A protein surface that mixes carboxylates with exposed rings poses an awkward problem: a binder must cover the nonpolar parts without leaving charged groups stripped of water and unpaired. The site considered here, on a DUF6985 domain-containing protein from Bacteroidota, was such a surface, spread over a helix, strands and neighboring loops. The binder was a 122-residue nanobody. All structures and changes in binding described here were computed, and none was tested by experiment.

Target sequence: MEIESKIVGRLKPSEFDADFYTSEPFEIPYFDNIKMKIGFVEAKHGPYLEQADKTLRAFLSLNAVNRIQDSERVYKYYHETLKHGYTKPLTVKTSSEIWNHVSPGEIIIDWNEHGEFYLCVSCGCDWEEEHGLQLVFKDGETLTRASGHDGHYTD

Starting nanobody: EVQLLESGGGEVQPGGSLRLSCAASGFPVSSYIMSWYRQAPGKQREWVSTIFPDGGTYYAESVKGRFTISRDNAKNTLYLQMSSLRAEDTAVYYCAKFNREGSIFAKPSGSWGQGTLVTVKP

Residues are numbered sequentially along each chain, without an antibody numbering scheme. Each mutant was made from the best design so far, the incumbent, and compared with it.

## Mutant 1: Phe98→Glu

Phe98, in the nanobody's CDR3 loop, lay against target Trp111 and Glu113. With glutamate in its place, computed binding went down. No reliable bound arrangement emerged, but the swap probably cost a nonpolar contact while setting one carboxylate beside another.

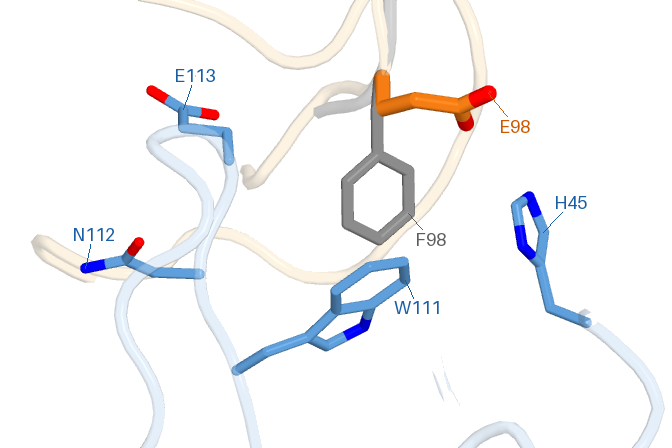
Phe98→Glu laid onto the earlier design's pose near target Trp111 and Glu113, with the old side chain gray, the new one orange and target residues blue. Each close-up shows one of several predicted models, with close polar atoms joined by dashes; the text goes by what most predictions agree on, which may be fewer bonds.

## Mutant 2: Phe98→His

The same phenyl ring, resting on target Trp111 and Glu113, was next exchanged for histidine's imidazole. This mutant was predicted to bind more weakly, and its position on the target was uncertain. Aromaticity alone seemed insufficient, suggesting a need for phenylalanine's larger, less polar face.

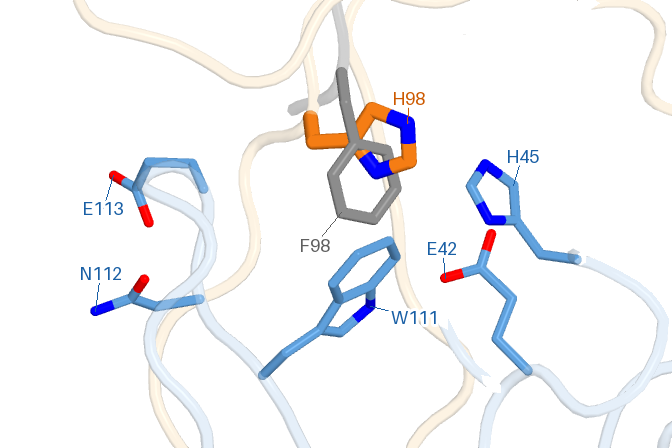
Phe98→His beside target His45, Trp111 and Glu113.

## Mutant 3: Arg100→Lys

Arg100 in CDR3 formed a salt bridge with target Asp110, lay along Trp111 and Asn112, and hydrogen-bonded to the Trp111 backbone, while its own backbone bonded to target Glu113. Swapping it for lysine sent computed binding sharply up, and this mutant became the incumbent.

Lys100 kept the salt bridge, the Asn112 contact and the bonds to Glu113, but lost the Trp111 interactions in this model. The contacts therefore did not explain the gain. A compact ammonium group may have fitted this acidic spot more easily than a broad guanidinium.

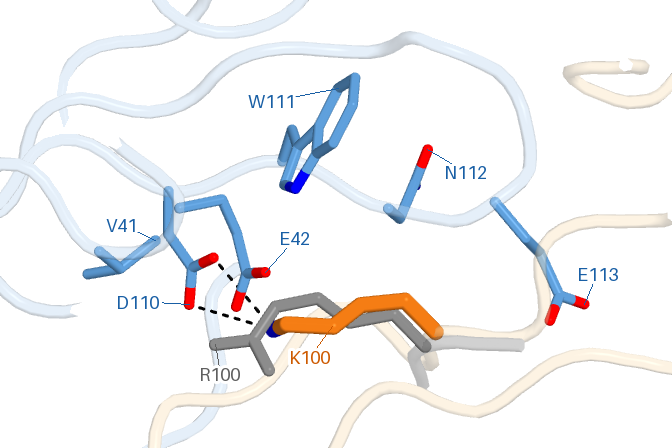
Arg100→Lys among target Glu42, Asp110, Trp111, Asn112 and Glu113.

## Mutant 4: Phe52→Gln

Glutamine replaced Phe52 of CDR2, whose ring reached from Pro47 and Gln51 on the target helix to Trp111 and Gly115 in the strands. The mutant was predicted to bind far more weakly and could not be placed with confidence. A flexible, polar amide was presumably a poor cover for this largely nonpolar patch.

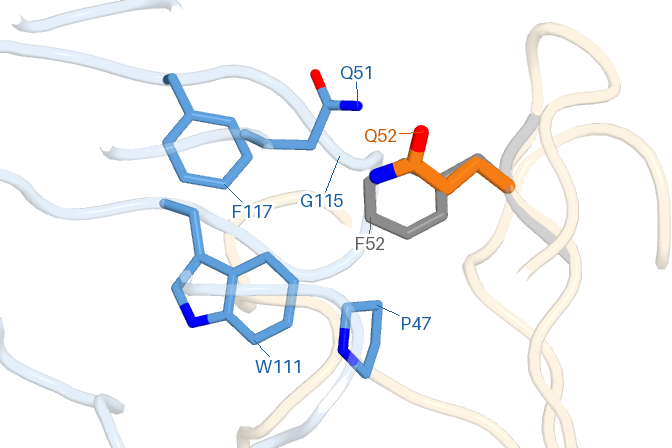
Phe52→Gln laid onto the earlier design's pose, with target Pro47, Gln51, Trp111 and Gly115.

## Mutant 5: Ser31→Ala and Phe52→Leu

These swaps altered Ser31 in CDR1, whose backbone hydrogen-bonded to target His114, and Phe52, which covered target Pro47, Gln51, Trp111 and Gly115. Computed binding went down.

Ala31 preserved the backbone bond, whereas Leu52 retained only the Gln51 contact. Elsewhere, binder Lys100 gained a salt bridge to target Glu42 and lost its packing against Asn112. The reduced coverage at position 52 was the likelier cause, consistent with the glutamine result, although neither swap was tried alone.

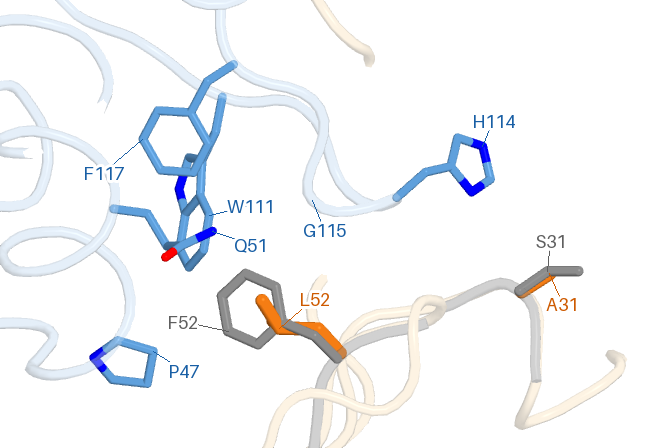
Phe52→Leu and Ser31→Ala with target Pro47, Gln51, Trp111 and His114.

## Mutant 6: Asn99→His

Asn99 in CDR3 only grazed target Glu113. When histidine took its place, computed binding fell steeply, and no dependable complex was obtained. So slight a contact could not account for the loss; the asparagine may instead have helped shape the loop between binder Phe98 and Lys100.

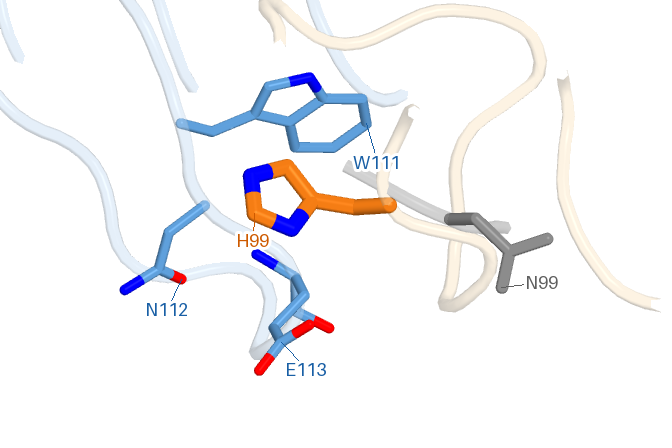
Asn99→His near target Trp111, Asn112 and Glu113.

## Mutant 7: Tyr32→Asn and Gly102→Thr

Tyr32 in CDR1 leaned on target Glu113 and His114, while Gly102 in CDR3 merely brushed target Asn112, His152 and Tyr153. With asparagine and threonine in their respective places, the nanobody was predicted to bind more tightly. Both swaps joined Lys100 in the new incumbent.

Asn32 made only glancing contact, but Thr102 hydrogen-bonded to target Asn112 and nestled against Tyr118 and Tyr153. Salt bridges appeared from binder Lys97 to target Glu113 and from binder Lys100 to target Glu42, while binder Phe105 lost its contact with target Gly151. Threonine's hydroxyl and methyl groups plausibly suited an amide flanked by aromatic rings, but the gain could be assigned only to the pair of swaps.

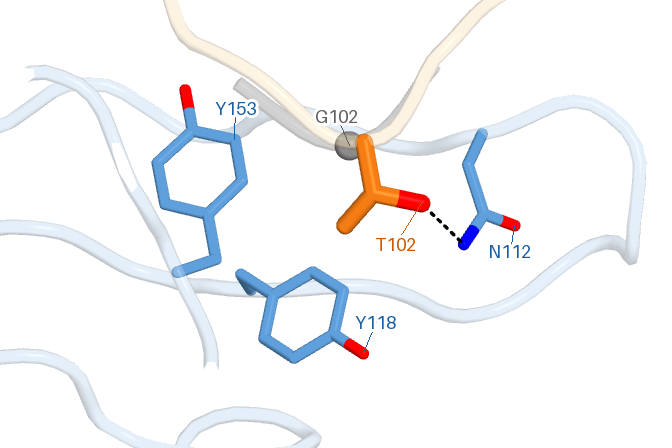
Gly102→Thr with target Asn112, Tyr118 and Tyr153.

## Mutant 8: Asn99→Arg

Arginine was placed at position 99, where asparagine scarcely reached target Glu113. The result was much weaker predicted binding, with no trustworthy pose. A nearby carboxylate was evidently no guarantee that a positive charge would help. As with histidine, the larger side chain may have disturbed the CDR3 conformation.

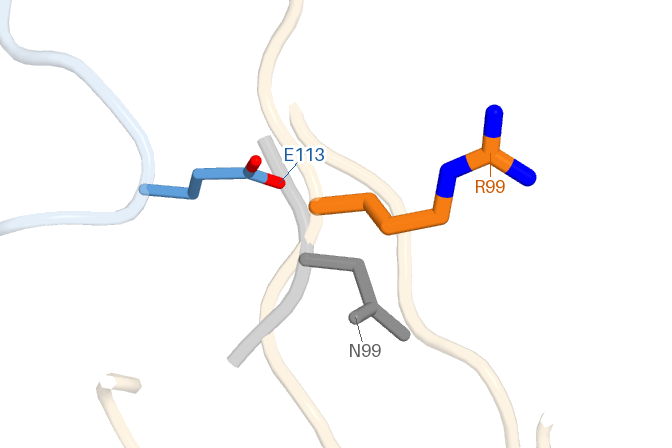
Asn99→Arg beside target Glu113.

## Mutant 9: Lys100→Arg

In the incumbent, Lys100 paired with target Glu42 and Asp110, lay against Trp111 and Asn112, and bonded through its backbone to Glu113. Restoring arginine drove computed binding far down and left the bound geometry unresolved. Because the charge was unchanged, the result pointed to the size or shape of the cation, in agreement with mutant 3.

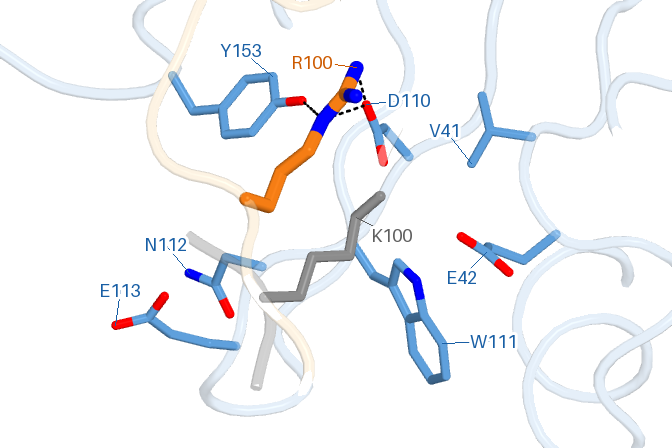
Lys100→Arg among target Glu42, Asp110, Trp111, Asn112 and Glu113.

## Mutant 10: Ser31→Gly and Tyr58→Asn

Ser31 offered its backbone to target His114, and Tyr58 in CDR2 rested on Pro47 and Glu50 of the target helix while hydrogen-bonding to Gln51. Shortened at both positions, the nanobody was predicted to bind much more weakly. No convincing complex was found. Asparagine probably could not match the reach and surface of tyrosine, and glycine may have loosened CDR1, but their effects could not be separated.

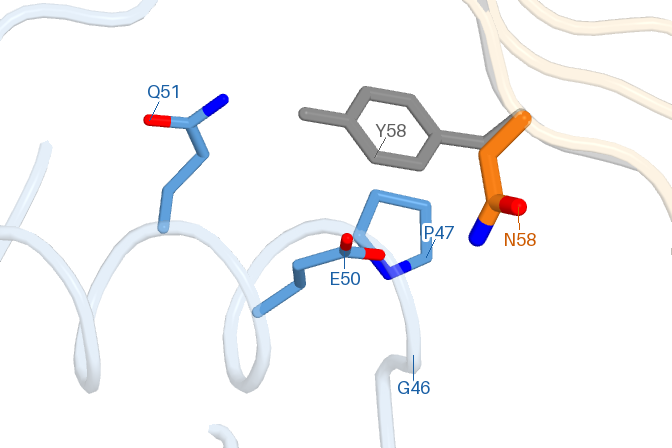
Tyr58→Asn laid onto the earlier design's pose, with target Pro47, Glu50 and Gln51.

## Mutant 11: Asn32→Tyr and Lys100→Arg

Two starting residues were restored together, replacing Asn32, which skimmed target Glu113 and His114, and Lys100, which bridged target Glu42 and Asp110. Computed binding dropped heavily, and the mutant had no well-defined placement. Arginine alone had produced a large loss in mutant 9, and the return of Tyr32 did not rescue it.

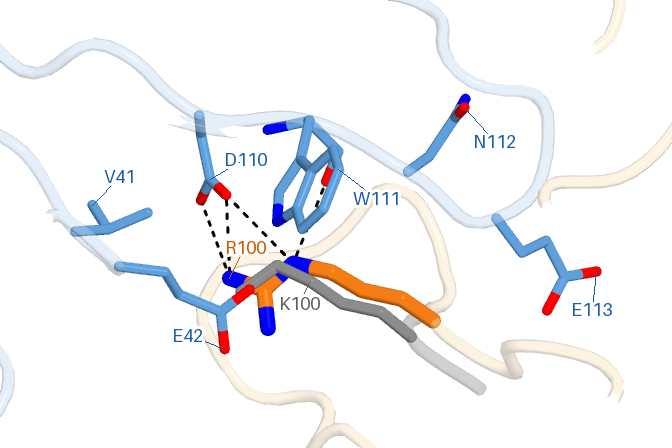
Lys100→Arg with target Glu42, Asp110, Trp111 and Glu113.

## Mutant 12: Ser31→Ile and Tyr58→Arg

Isoleucine replaced Ser31 beside target His114, and arginine replaced Tyr58 on target Pro47, Glu50 and Gln51. This combination was predicted to bind far more weakly, and its contacts could not be reliably assigned. Arginine could in principle have paired with Glu50, but any such benefit was apparently outweighed by loss of the ring, added bulk at position 31, or both.

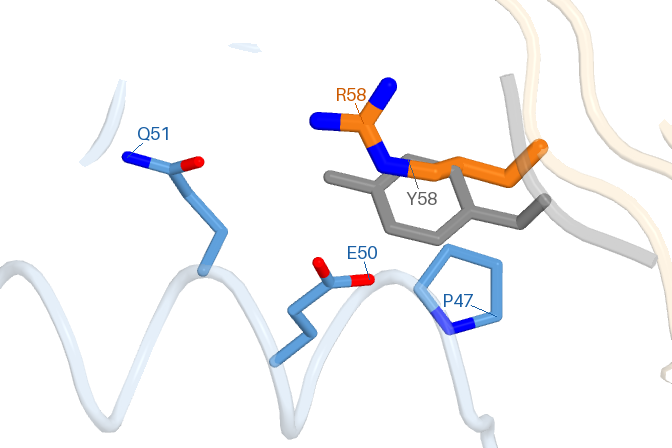
Tyr58→Arg near target Pro47, Glu50 and Gln51.

## Mutant 13: Ser31→Tyr and Tyr58→Lys

Here Ser31, the backbone partner of target His114, became tyrosine, while Tyr58 on the target helix became lysine. Computed binding went down by a wide margin, without a credible pose. Every mutant lacking Tyr58 had fared badly, suggesting that its ring and hydroxyl mattered, though each also carried a swap at position 31.

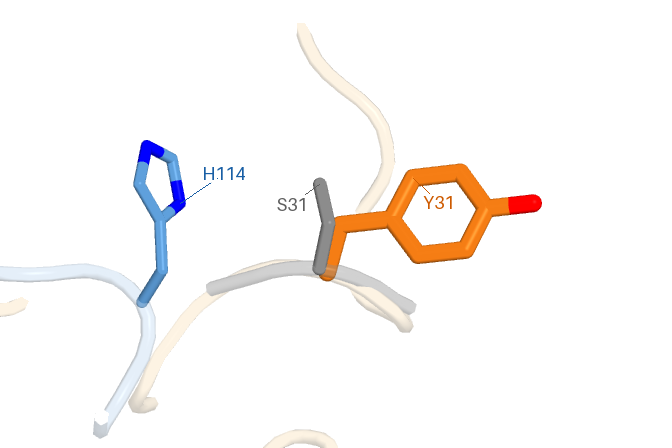
Ser31→Tyr laid onto the earlier design's pose, beside target His114.

## Mutant 14: Gly110→Tyr

The nanobody's Gly110, in CDR3, had no persistent contact with the target. A tyrosine there left computed binding essentially unchanged, and the incumbent was retained.

Tyr110 lay against target His45 and hydrogen-bonded to it. Binder Trp47 also gained contact with target Gly46, and binder Phe98 with target Asn112. These additions may have been offset by the cost of desolvating and ordering a large side chain.

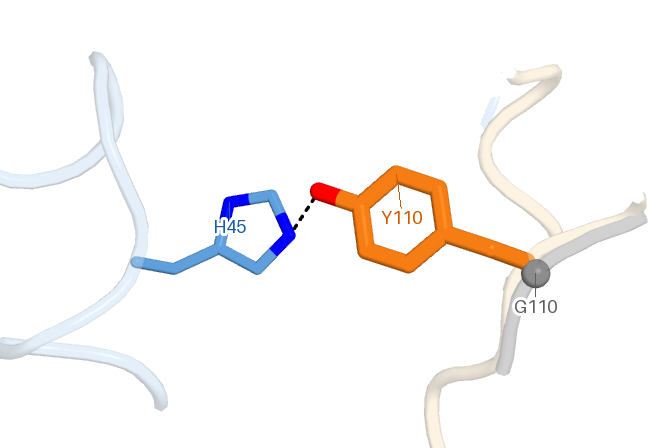
Gly110→Tyr beside target His45.

## Mutant 15: Lys100→Ala

This swap cut back to a methyl group the side chain that linked target Glu42 and Asp110 and ran along Trp111 and Asn112. The mutant was predicted to bind much more weakly, and no secure pose emerged. Alanine could still in principle supply the backbone bonds to target Glu113, so the loss probably reflected the missing charge and aliphatic chain.

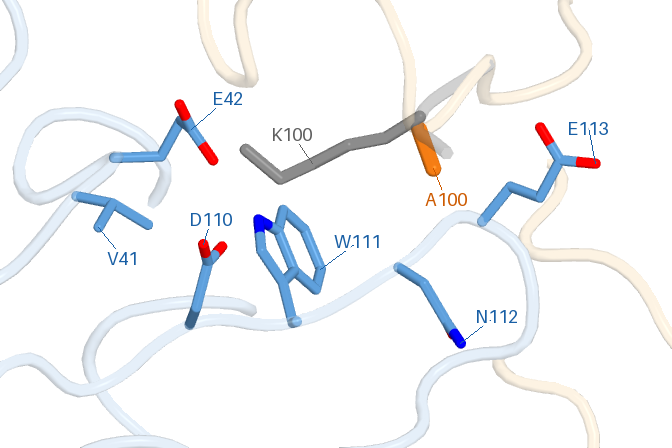
Lys100→Ala laid onto the earlier design's pose, with target Glu42, Asp110, Trp111 and Asn112.

## What the predictions favored

The best design overall was mutant 7, carrying Tyr32→Asn, Arg100→Lys and Gly102→Thr. It was predicted to bind far more tightly than the starting nanobody, and its interface was modeled with moderate confidence.

Final nanobody: EVQLLESGGGEVQPGGSLRLSCAASGFPVSSNIMSWYRQAPGKQREWVSTIFPDGGTYYAESVKGRFTISRDNAKNTLYLQMSSLRAEDTAVYYCAKFNKETSIFAKPSGSWGQGTLVTVKP

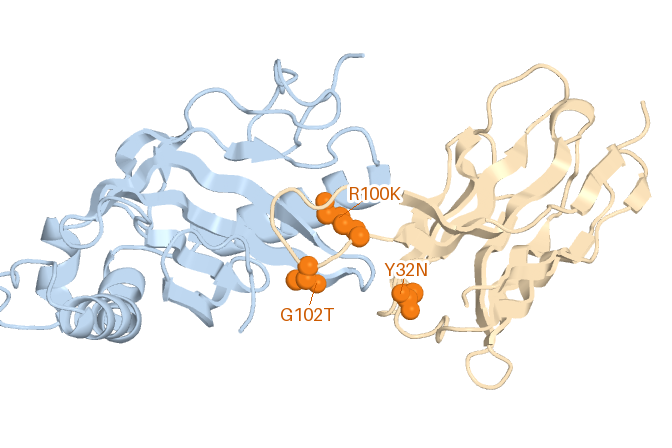
The whole final complex, with the target pale blue, the binder pale orange and the side chains that differ from the start as orange spheres.

The predictions favored a binder that met the target's acids with well-fitted cations and its rings with aromatic faces. The clearest preference was for lysine at binder position 100, paired with target Glu42 and Asp110. Phenylalanine was preferred at positions 52 and 98, both against target Trp111. Less directly, the results supported tyrosine at 58 on the target helix, and threonine at 102, beside target Asn112, Tyr118 and Tyr153, together with asparagine at 32. Backbone hydrogen bonds from binder positions 31, 33, 100 and 104 fastened the modeled complex to the target's loops.

The swaps to avoid were arginine or alanine at 100, smaller or more polar replacements for the aromatics at 52, 98 and probably 58, and bulkier residues in place of Asn99, despite its slight contact. Extra contacts from position 110 brought no predicted advantage. At this site, a suitable charge or polarity appeared to help only when the side chain also had a suitable shape.